Nanobody substitutions against a DUF3299 domain-containing protein from Burkholderiales

Target sequence, possibly one domain of the protein: MHSPLSPFAPLAARADVVAWSVLTDIKTQIQNRRIVPVYTPAVAALNQKTQRLQGFMVPLGPGEQQRHFLLASVPPTCAFCTPGGPESMVEVRTREPVKYSLNAVVVEGKFHVLQNDPYGLYYRITEAVGVK

Starting nanobody: QVQLQESGGGLVQAGGSLRLSCAASGRTDSIKSMGWFRQAPGTEREFVAAILVINGGTYYADSVKGRFTISIDKAKNTVYLQMNSLKPEDTAVYYCAAAEAFTLSLDGAYWGQGTQVTVSS

Structure prediction before any mutation:
């Protein structure tokens, strides 16, 4: 288990989670008057498979028990971080609630690489559960 | 709906700086992203920069990375575009855009009326 504030190293990829560097190392292009992602083969290979992700919760609604939130590579309130765009976040739809935490959390579920999402998201994880 | 009002355009010499502002008013609750597009005569409107309302995340067109910085003042519903190291090819009408999606697009965005930026050599 890794904490985002590990005293011995910066946050690094865990062997059991998808690295944010894989998700963020993509390009965009204009297609049909939209800014669309151009996914790499590494990203495409994750699609519709069970994946684990580690990141920071960005709630989409109120309450301590969250069933629908964004998972981001940096905390949304970090004064020294520069948050990225849609490539640096994953929409999470849980099977079981995940308790809100300021620390990084790990979720596991079915990973989706999105095409033409109406909200402009690139990634979603569904049927997700929190992992210790 | 959403109304967008740009300001801050003008004439500047190459290498100079300008700061554009865009104030949003109206029904802004559902806006998830704001940003800037630009259009030079005889060209298609092109993406410049965007910022996500939820967390301040930013993304830029390659042509402006390192020179332009987008920021947001949520209390004023206002986004800013700081344009440094301006080049003649940055000359365009700059349009503020807002969307109910995390990605801006030419379709489905709310638009301002535009502000002219002219960079002389």
């Amino acid at each position: 288990m890794h904490s985002p504030l590990s005293p011995f190293a910066p946050l690094a990829a865990r062997a059991d989670v998808v690295a944010w560097s894989v998700l963020t190392d993509i390009k965009t292009q204009i297609q049909n008057r939209r800014i669309v992602p151009v996914y790499t083969p590494a990203v495409a290979a994750l699609n519709q498979k069970t994946q684990r992700l580690q990141g920071f919760m960005v709630p989409l609604g109120p309450g301590e028990q969250q069933r629908h939130f964004l998972l981001a590579s940096v905390p949304p309130t970090c004064a020294f971080c520069t948050p990225g765009g849609p490539e640096s976040m994953v929409e999470v739809r849980t099977r079981e609630p995940v308790k809100y935490s300021l620390n990084a959390v790990v979720v596991e579920g079915k990973f989706h690489v999105l095409q033409n999402d109406p909200y402009g998201l690139y990634y979603r994880i569904t049927e997700a559960v929190g992992v210790k | 709906q959403v109304q967008l009002q740009e300001s801050g355009g003008g004439l500047v010499q190459a290498g100079g700086s300008l700061r554009l502002s865009c104030a949003a008013s109206g029904r802004t609750d559902s806006i998830k992203s704001m940003g800037w597009f630009r259009q030079a005569p005889g060209t298609e409107r092109e993406f410049v920069a965007a910022i996500l309302v939820i967390n301040g995340g930013t993304y830029y067109a390659d042509s402006v990375k390192g020179r332009f910085t987008i920021s947001i003042d949520k209390a004023k519903n206002t986004v800013y575009l700081q344009m440094n190291s301006l080049k003649p090819e940055d000359t365009a009408v700059y349009y503020c855009a807002a969307a109910e999606a995390f990605t801006l697009s030419l379709d489905g965005a709310y638009w301002g009326q535009g502000t002219q930026v002219t960079v002389s050599s």

The target site combines strand residues, including R34, I35, V58, L70 and M89, with loop residues, including R33, T82 to P86 and P118 to Y122. The nanobody binder meets it mainly through CDR2 and CDR3. Numbering runs sequentially along each chain, not by an antibody scheme. Every structure and binding effect here is computed rather than measured. All substitutions are in the binder, and each variant is built on and compared with the best design so far.

Entry for G57W in CDR2: predicted binding deteriorates sharply. G57 only grazes target P83 and G84, and with tryptophan the model cannot place the binder reliably. The ring may lack room, or the loop may need a backbone shape that glycine allows.

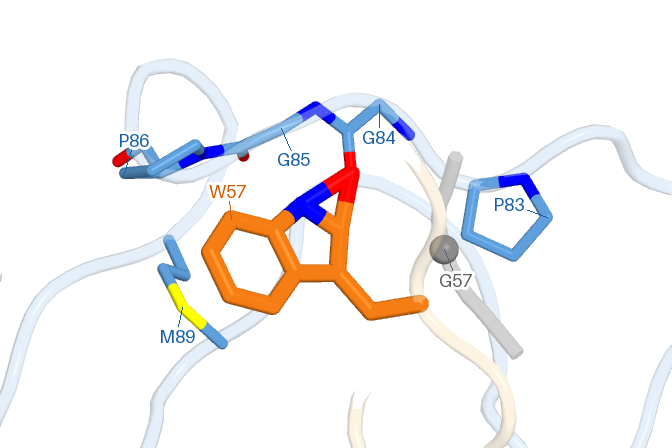
G57W near target P83, G84 and P86, with the old side chain gray, the new one orange and target residues blue. Only one of the repeated predictions is pictured each time, with dashes for its possible hydrogen bonds; the text goes by what most predictions agree on, which may be fewer bonds.

Predicted binding after N55L in CDR2 is weaker. N55 brushes target P83 and M89, whereas leucine rests against G84 and M89 and forms a backbone hydrogen bond with G84. Binder F102 also reaches M89. However, binder I54 leaves target L70, and binder T58 and T103 lose their hydrogen bonds to P83 and G120. The local gain seems to cost the fit elsewhere.

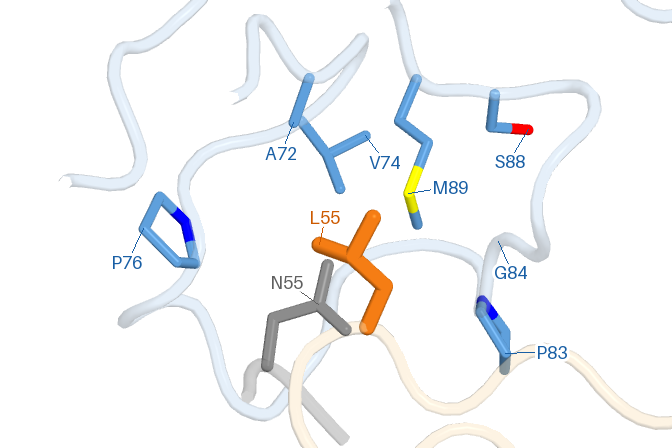
N55L near target P83, G84 and M89.

Taken together, G57L in CDR2 with F102L and S105Q in CDR3 give much worse modelled binding, with no dependable pose. Beforehand, F102 lies against target L70, Y119 and L121, and S105 against R34. Filling position 57 or removing the ring at 102 could be responsible, but this variant cannot separate the effects.

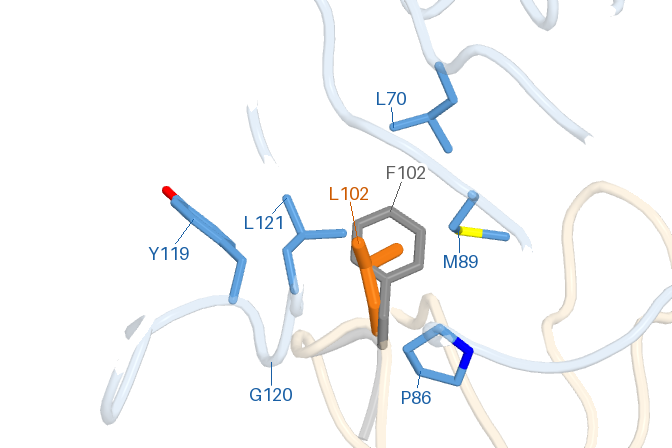
F102L near target L70, Y119 and L121, with the variant laid onto the earlier design's pose.

L52S in CDR2 is expected to impair binding severely. Leucine covers target G85 and M89, and the serine variant has no convincing placement. A short polar side chain probably leaves this nonpolar contact unfilled.

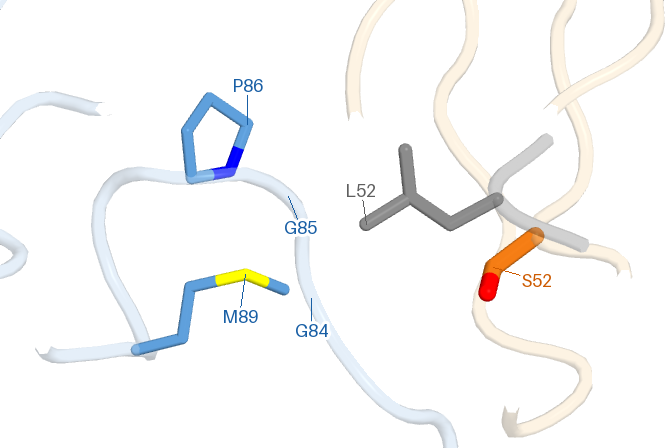
L52S near target G85 and M89.

Entry for I54N, also in CDR2: predicted binding falls steeply. Isoleucine sits against target V58 and L70, and with asparagine the pose becomes uncertain. These hydrocarbon side chains offer an amide no hydrogen-bond partners, which likely makes it costly to bury.

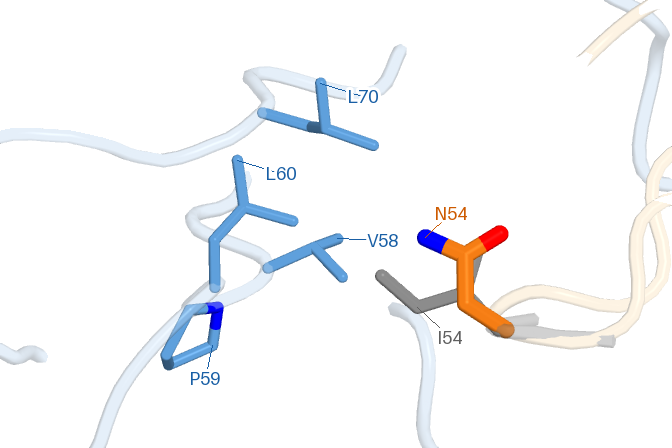
I54N near target V58 and L70.

Computed binding after F102Y is stronger, and this becomes the best design so far. Tyrosine keeps the contacts with target L70, Y119 and L121 and the backbone hydrogen bond to Y119. Binder T58 gains a backbone hydrogen bond with target G85. The hydroxyl has no evident partner, so the benefit may come from a subtle change in seating.

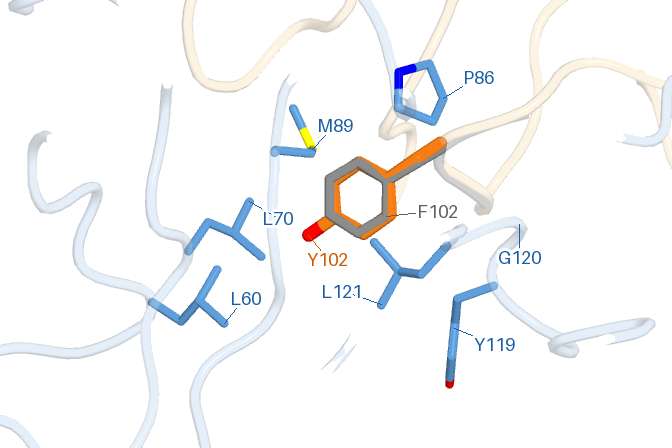
F102Y near target L70, Y119 and L121.

With D107E in CDR3, the binder is predicted to hold the target better, and the substitution is kept. Aspartate forms a salt bridge with target R33. Glutamate instead pairs with and lies against R34, while its backbone hydrogen-bonds to R33. Binder S105 gains a hydrogen bond to the backbone of target I35. The extra methylene apparently lets the acid reach R34 while the loop settles along the strand.

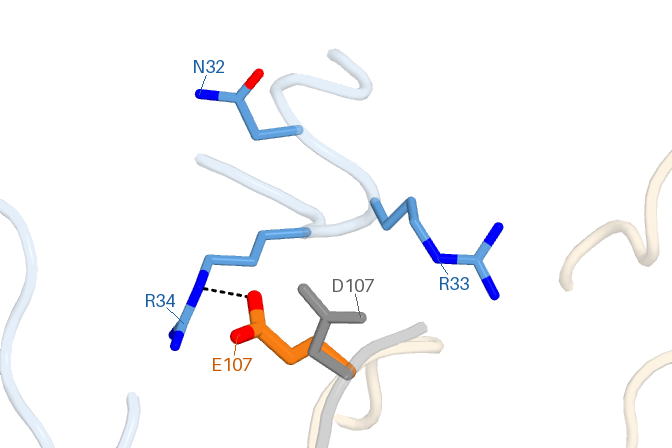
D107E near target R33 and R34.

L104I in CDR3 is expected to impair binding greatly. Both side chains only skim target I35, yet the hydrogen bonds from binder S105 to I35 and from E107 to R33 disappear. The effect looks indirect, perhaps through a change in loop shape.

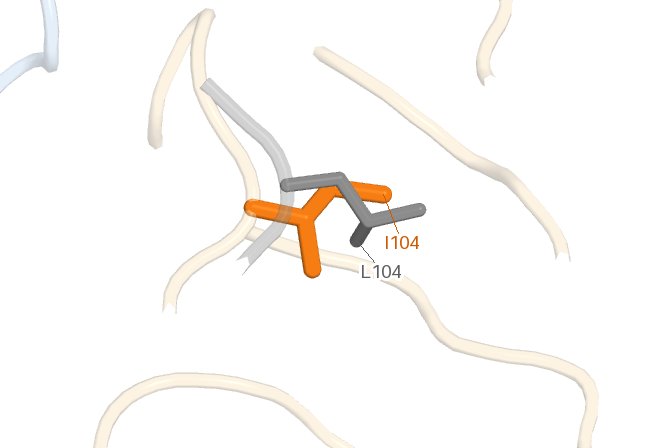
L104I, with no target residue close enough to be drawn.

Entry for L104A: modelled binding deteriorates heavily. Alanine also makes scant contact with target I35, and the same hydrogen bonds are lost. Since both an isomer and a smaller residue do this, leucine's particular shape probably supports the CDR3 conformation that presents its neighbors.

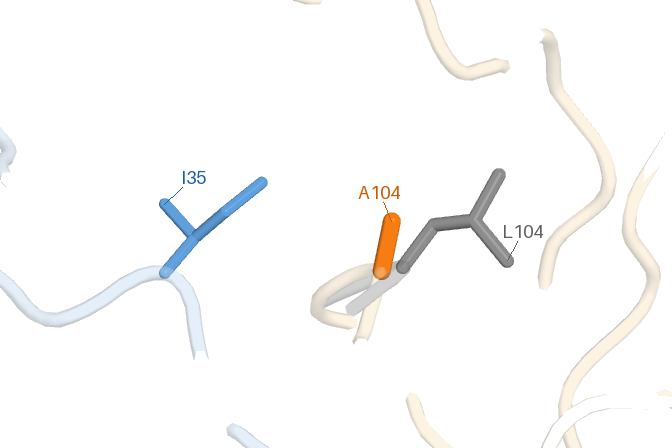
L104A near target I35.

Predicted binding after L52F, N55F and E107D together is far weaker. No trustworthy pose remains to show what becomes of L52's contact with target G85 and M89, N55's current contact with P83, or E107's salt bridge to R34. The new rings may crowd CDR2, and the shorter acid undoes an earlier gain, but their shares are unknown.

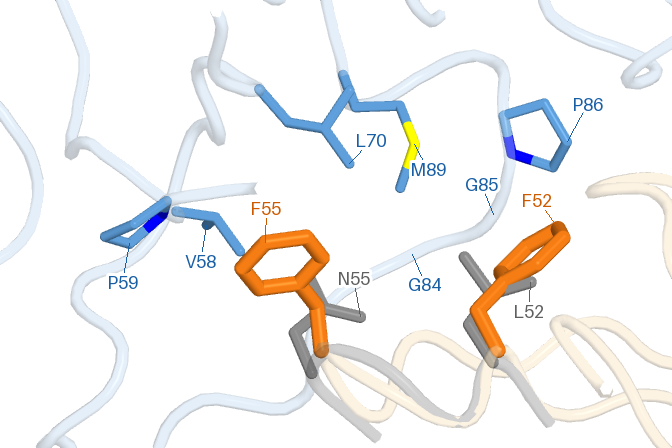
N55F and L52F near target V58, G85 and M89, with the variant laid onto the earlier design's pose.

The L106V variant, changed in CDR3, binds about as well in the prediction and is not carried forward. Valine keeps leucine's contact and backbone hydrogen bond with target R33. A main-chain bond needs no particular side chain, which may explain the tolerance.

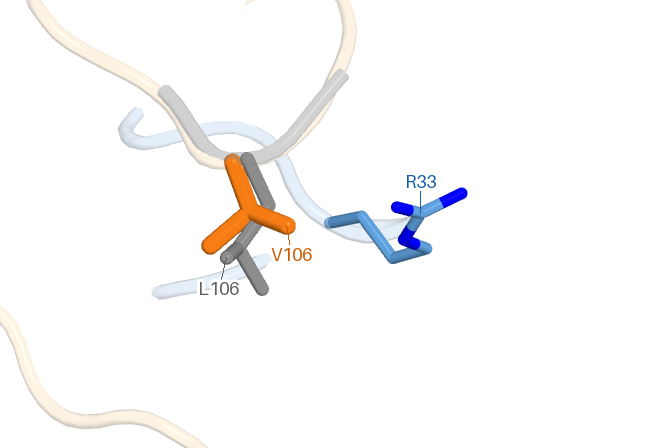
L106V near target R33.

L52F alone is expected to impair binding badly. The leucine contact with target G85 and M89 gives way to an unresolved pose, so this substitution could by itself account for the earlier triple variant's result. With serine also disfavored, the space appears to suit a medium-sized aliphatic residue.

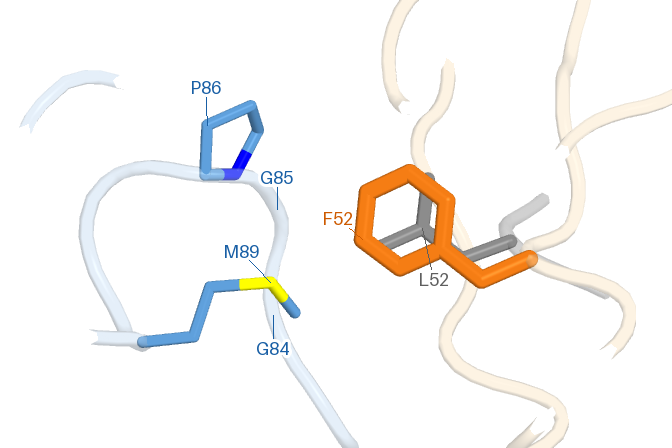
L52F near target G85 and M89.

Entry for T103F in CDR3: computed binding drops sharply, and the binder cannot be placed with confidence. Threonine touches target I35 and G120 and hydrogen-bonds to the G120 backbone. Phenylalanine's side chain cannot make that bond, and its rigid ring may fit poorly.

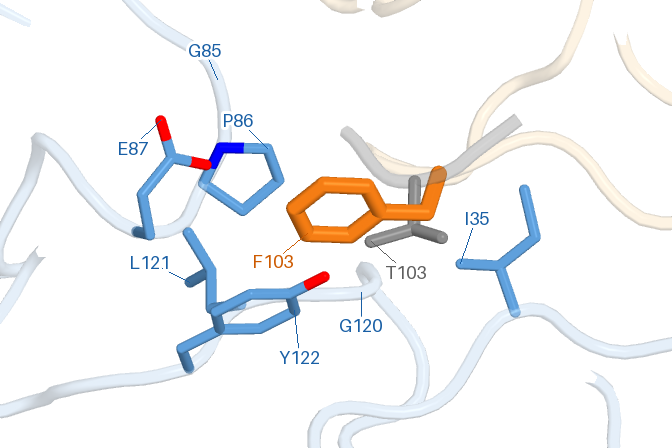
T103F near target I35, G120 and Y122, with the variant laid onto the earlier design's pose.

Predicted binding after N55T, Y102F and E107Q together is weaker. Position 55 trades target P83 for V58. F102 retains the tyrosine's contacts and adds M89. Q107 keeps the backbone hydrogen bond to R33 but loses the contact and salt bridge with R34. The missing charge is a plausible cause, though the reversal at 102 and the change at 55 may contribute.

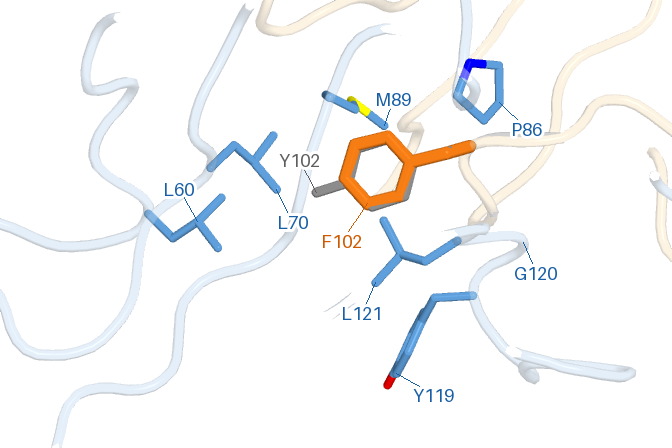
Y102F near target L70, M89, Y119 and L121.

Combining A99S, T103Q and S105Q in CDR3 gives better modelled binding, and all three enter the best design so far. Position 99 has no lasting target contact before or after. Q103 still touches target I35 and G120, but reaches Y122 and hydrogen-bonds there instead of to G120. Q105 keeps the R34 contact and the hydrogen bond to the I35 backbone, and now also lies against I35. Binder L106 loses its hold on target R33, as does E107's backbone. The long, flexible polar side chains may more than repay those losses, although no substitution can be credited alone.

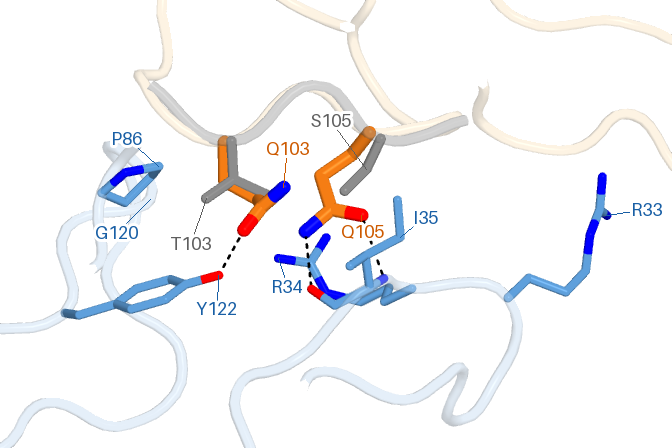
T103Q and S105Q near target R34, I35, G120 and Y122.

Y102Q is expected to impair binding drastically. Tyrosine spans target L70, Y119 and L121, whereas glutamine yields no reliable pose. This largely hydrophobic patch probably needs the broad face that either aromatic residue supplies.

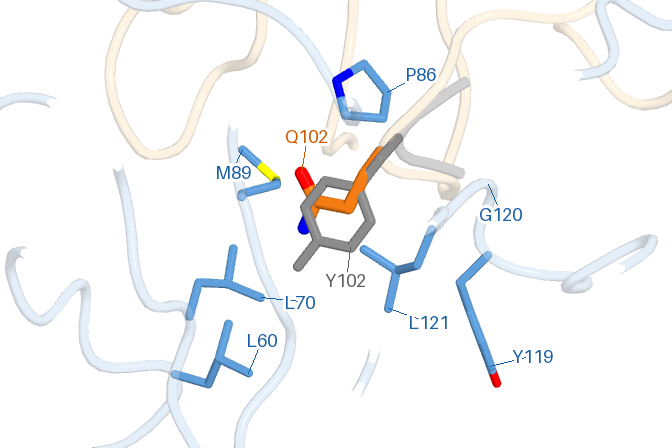
Y102Q near target L70, Y119 and L121.

Entry for I54L: predicted binding is essentially unchanged, so isoleucine stays. At this stage I54 touches only target V58, and leucine adds L70 without clear benefit. Set beside the asparagine result, this suggests that hydrophobic character matters more here than branching.

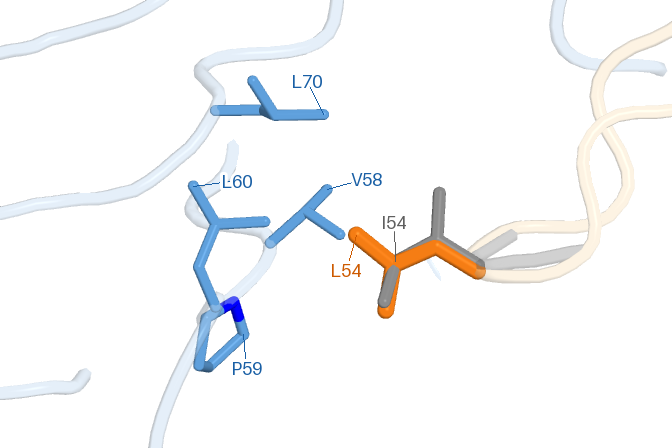
I54L near target V58 and L70.

The best design overall carries A99S, F102Y, T103Q, S105Q and D107E. It has a confidently modelled interface and far better predicted binding than the start.

Final nanobody: QVQLQESGGGLVQAGGSLRLSCAASGRTDSIKSMGWFRQAPGTEREFVAAILVINGGTYYADSVKGRFTISIDKAKNTVYLQMNSLKPEDTAVYYCAASEAYQLQLEGAYWGQGTQVTVSS

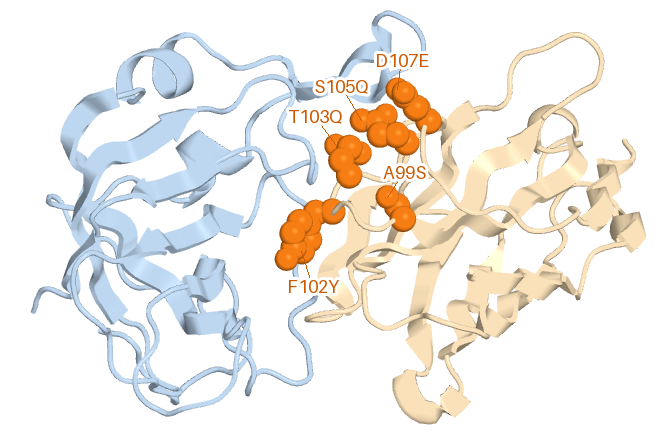
The final complex, with the target pale blue, the binder pale orange and side chains that differ from the start as orange spheres.

The predictions favor a binder that covers this target's hydrophobic surface with closely fitted side chains. CDR3 needs an aromatic residue at 102, preferably tyrosine, against target L70, Y119 and L121. CDR2 does best with leucine at 52 over target G85 and M89, and isoleucine or leucine at 54 by V58. Binder T58 makes backbone hydrogen bonds with target P83 and G85. Binder K32 and A101 flank target Y119, while F47 meets I35 and Y59 meets P86.

At the polar edge, the predictions favor glutamate at binder 107 for a salt bridge with target R34. Glutamines at 103 and 105, favored as a set with S99, hydrogen-bond to target Y122 and the I35 backbone. Binder G57, L104 and N55 are best retained despite modest direct contact, while 106 tolerates valine. The models argue against bulk at 57, phenylalanine at 52 or 103, nonaromatic polar residues at 52, 54 or 102, and new contacts that come at the expense of the backbone pairing along the target's P83 loop.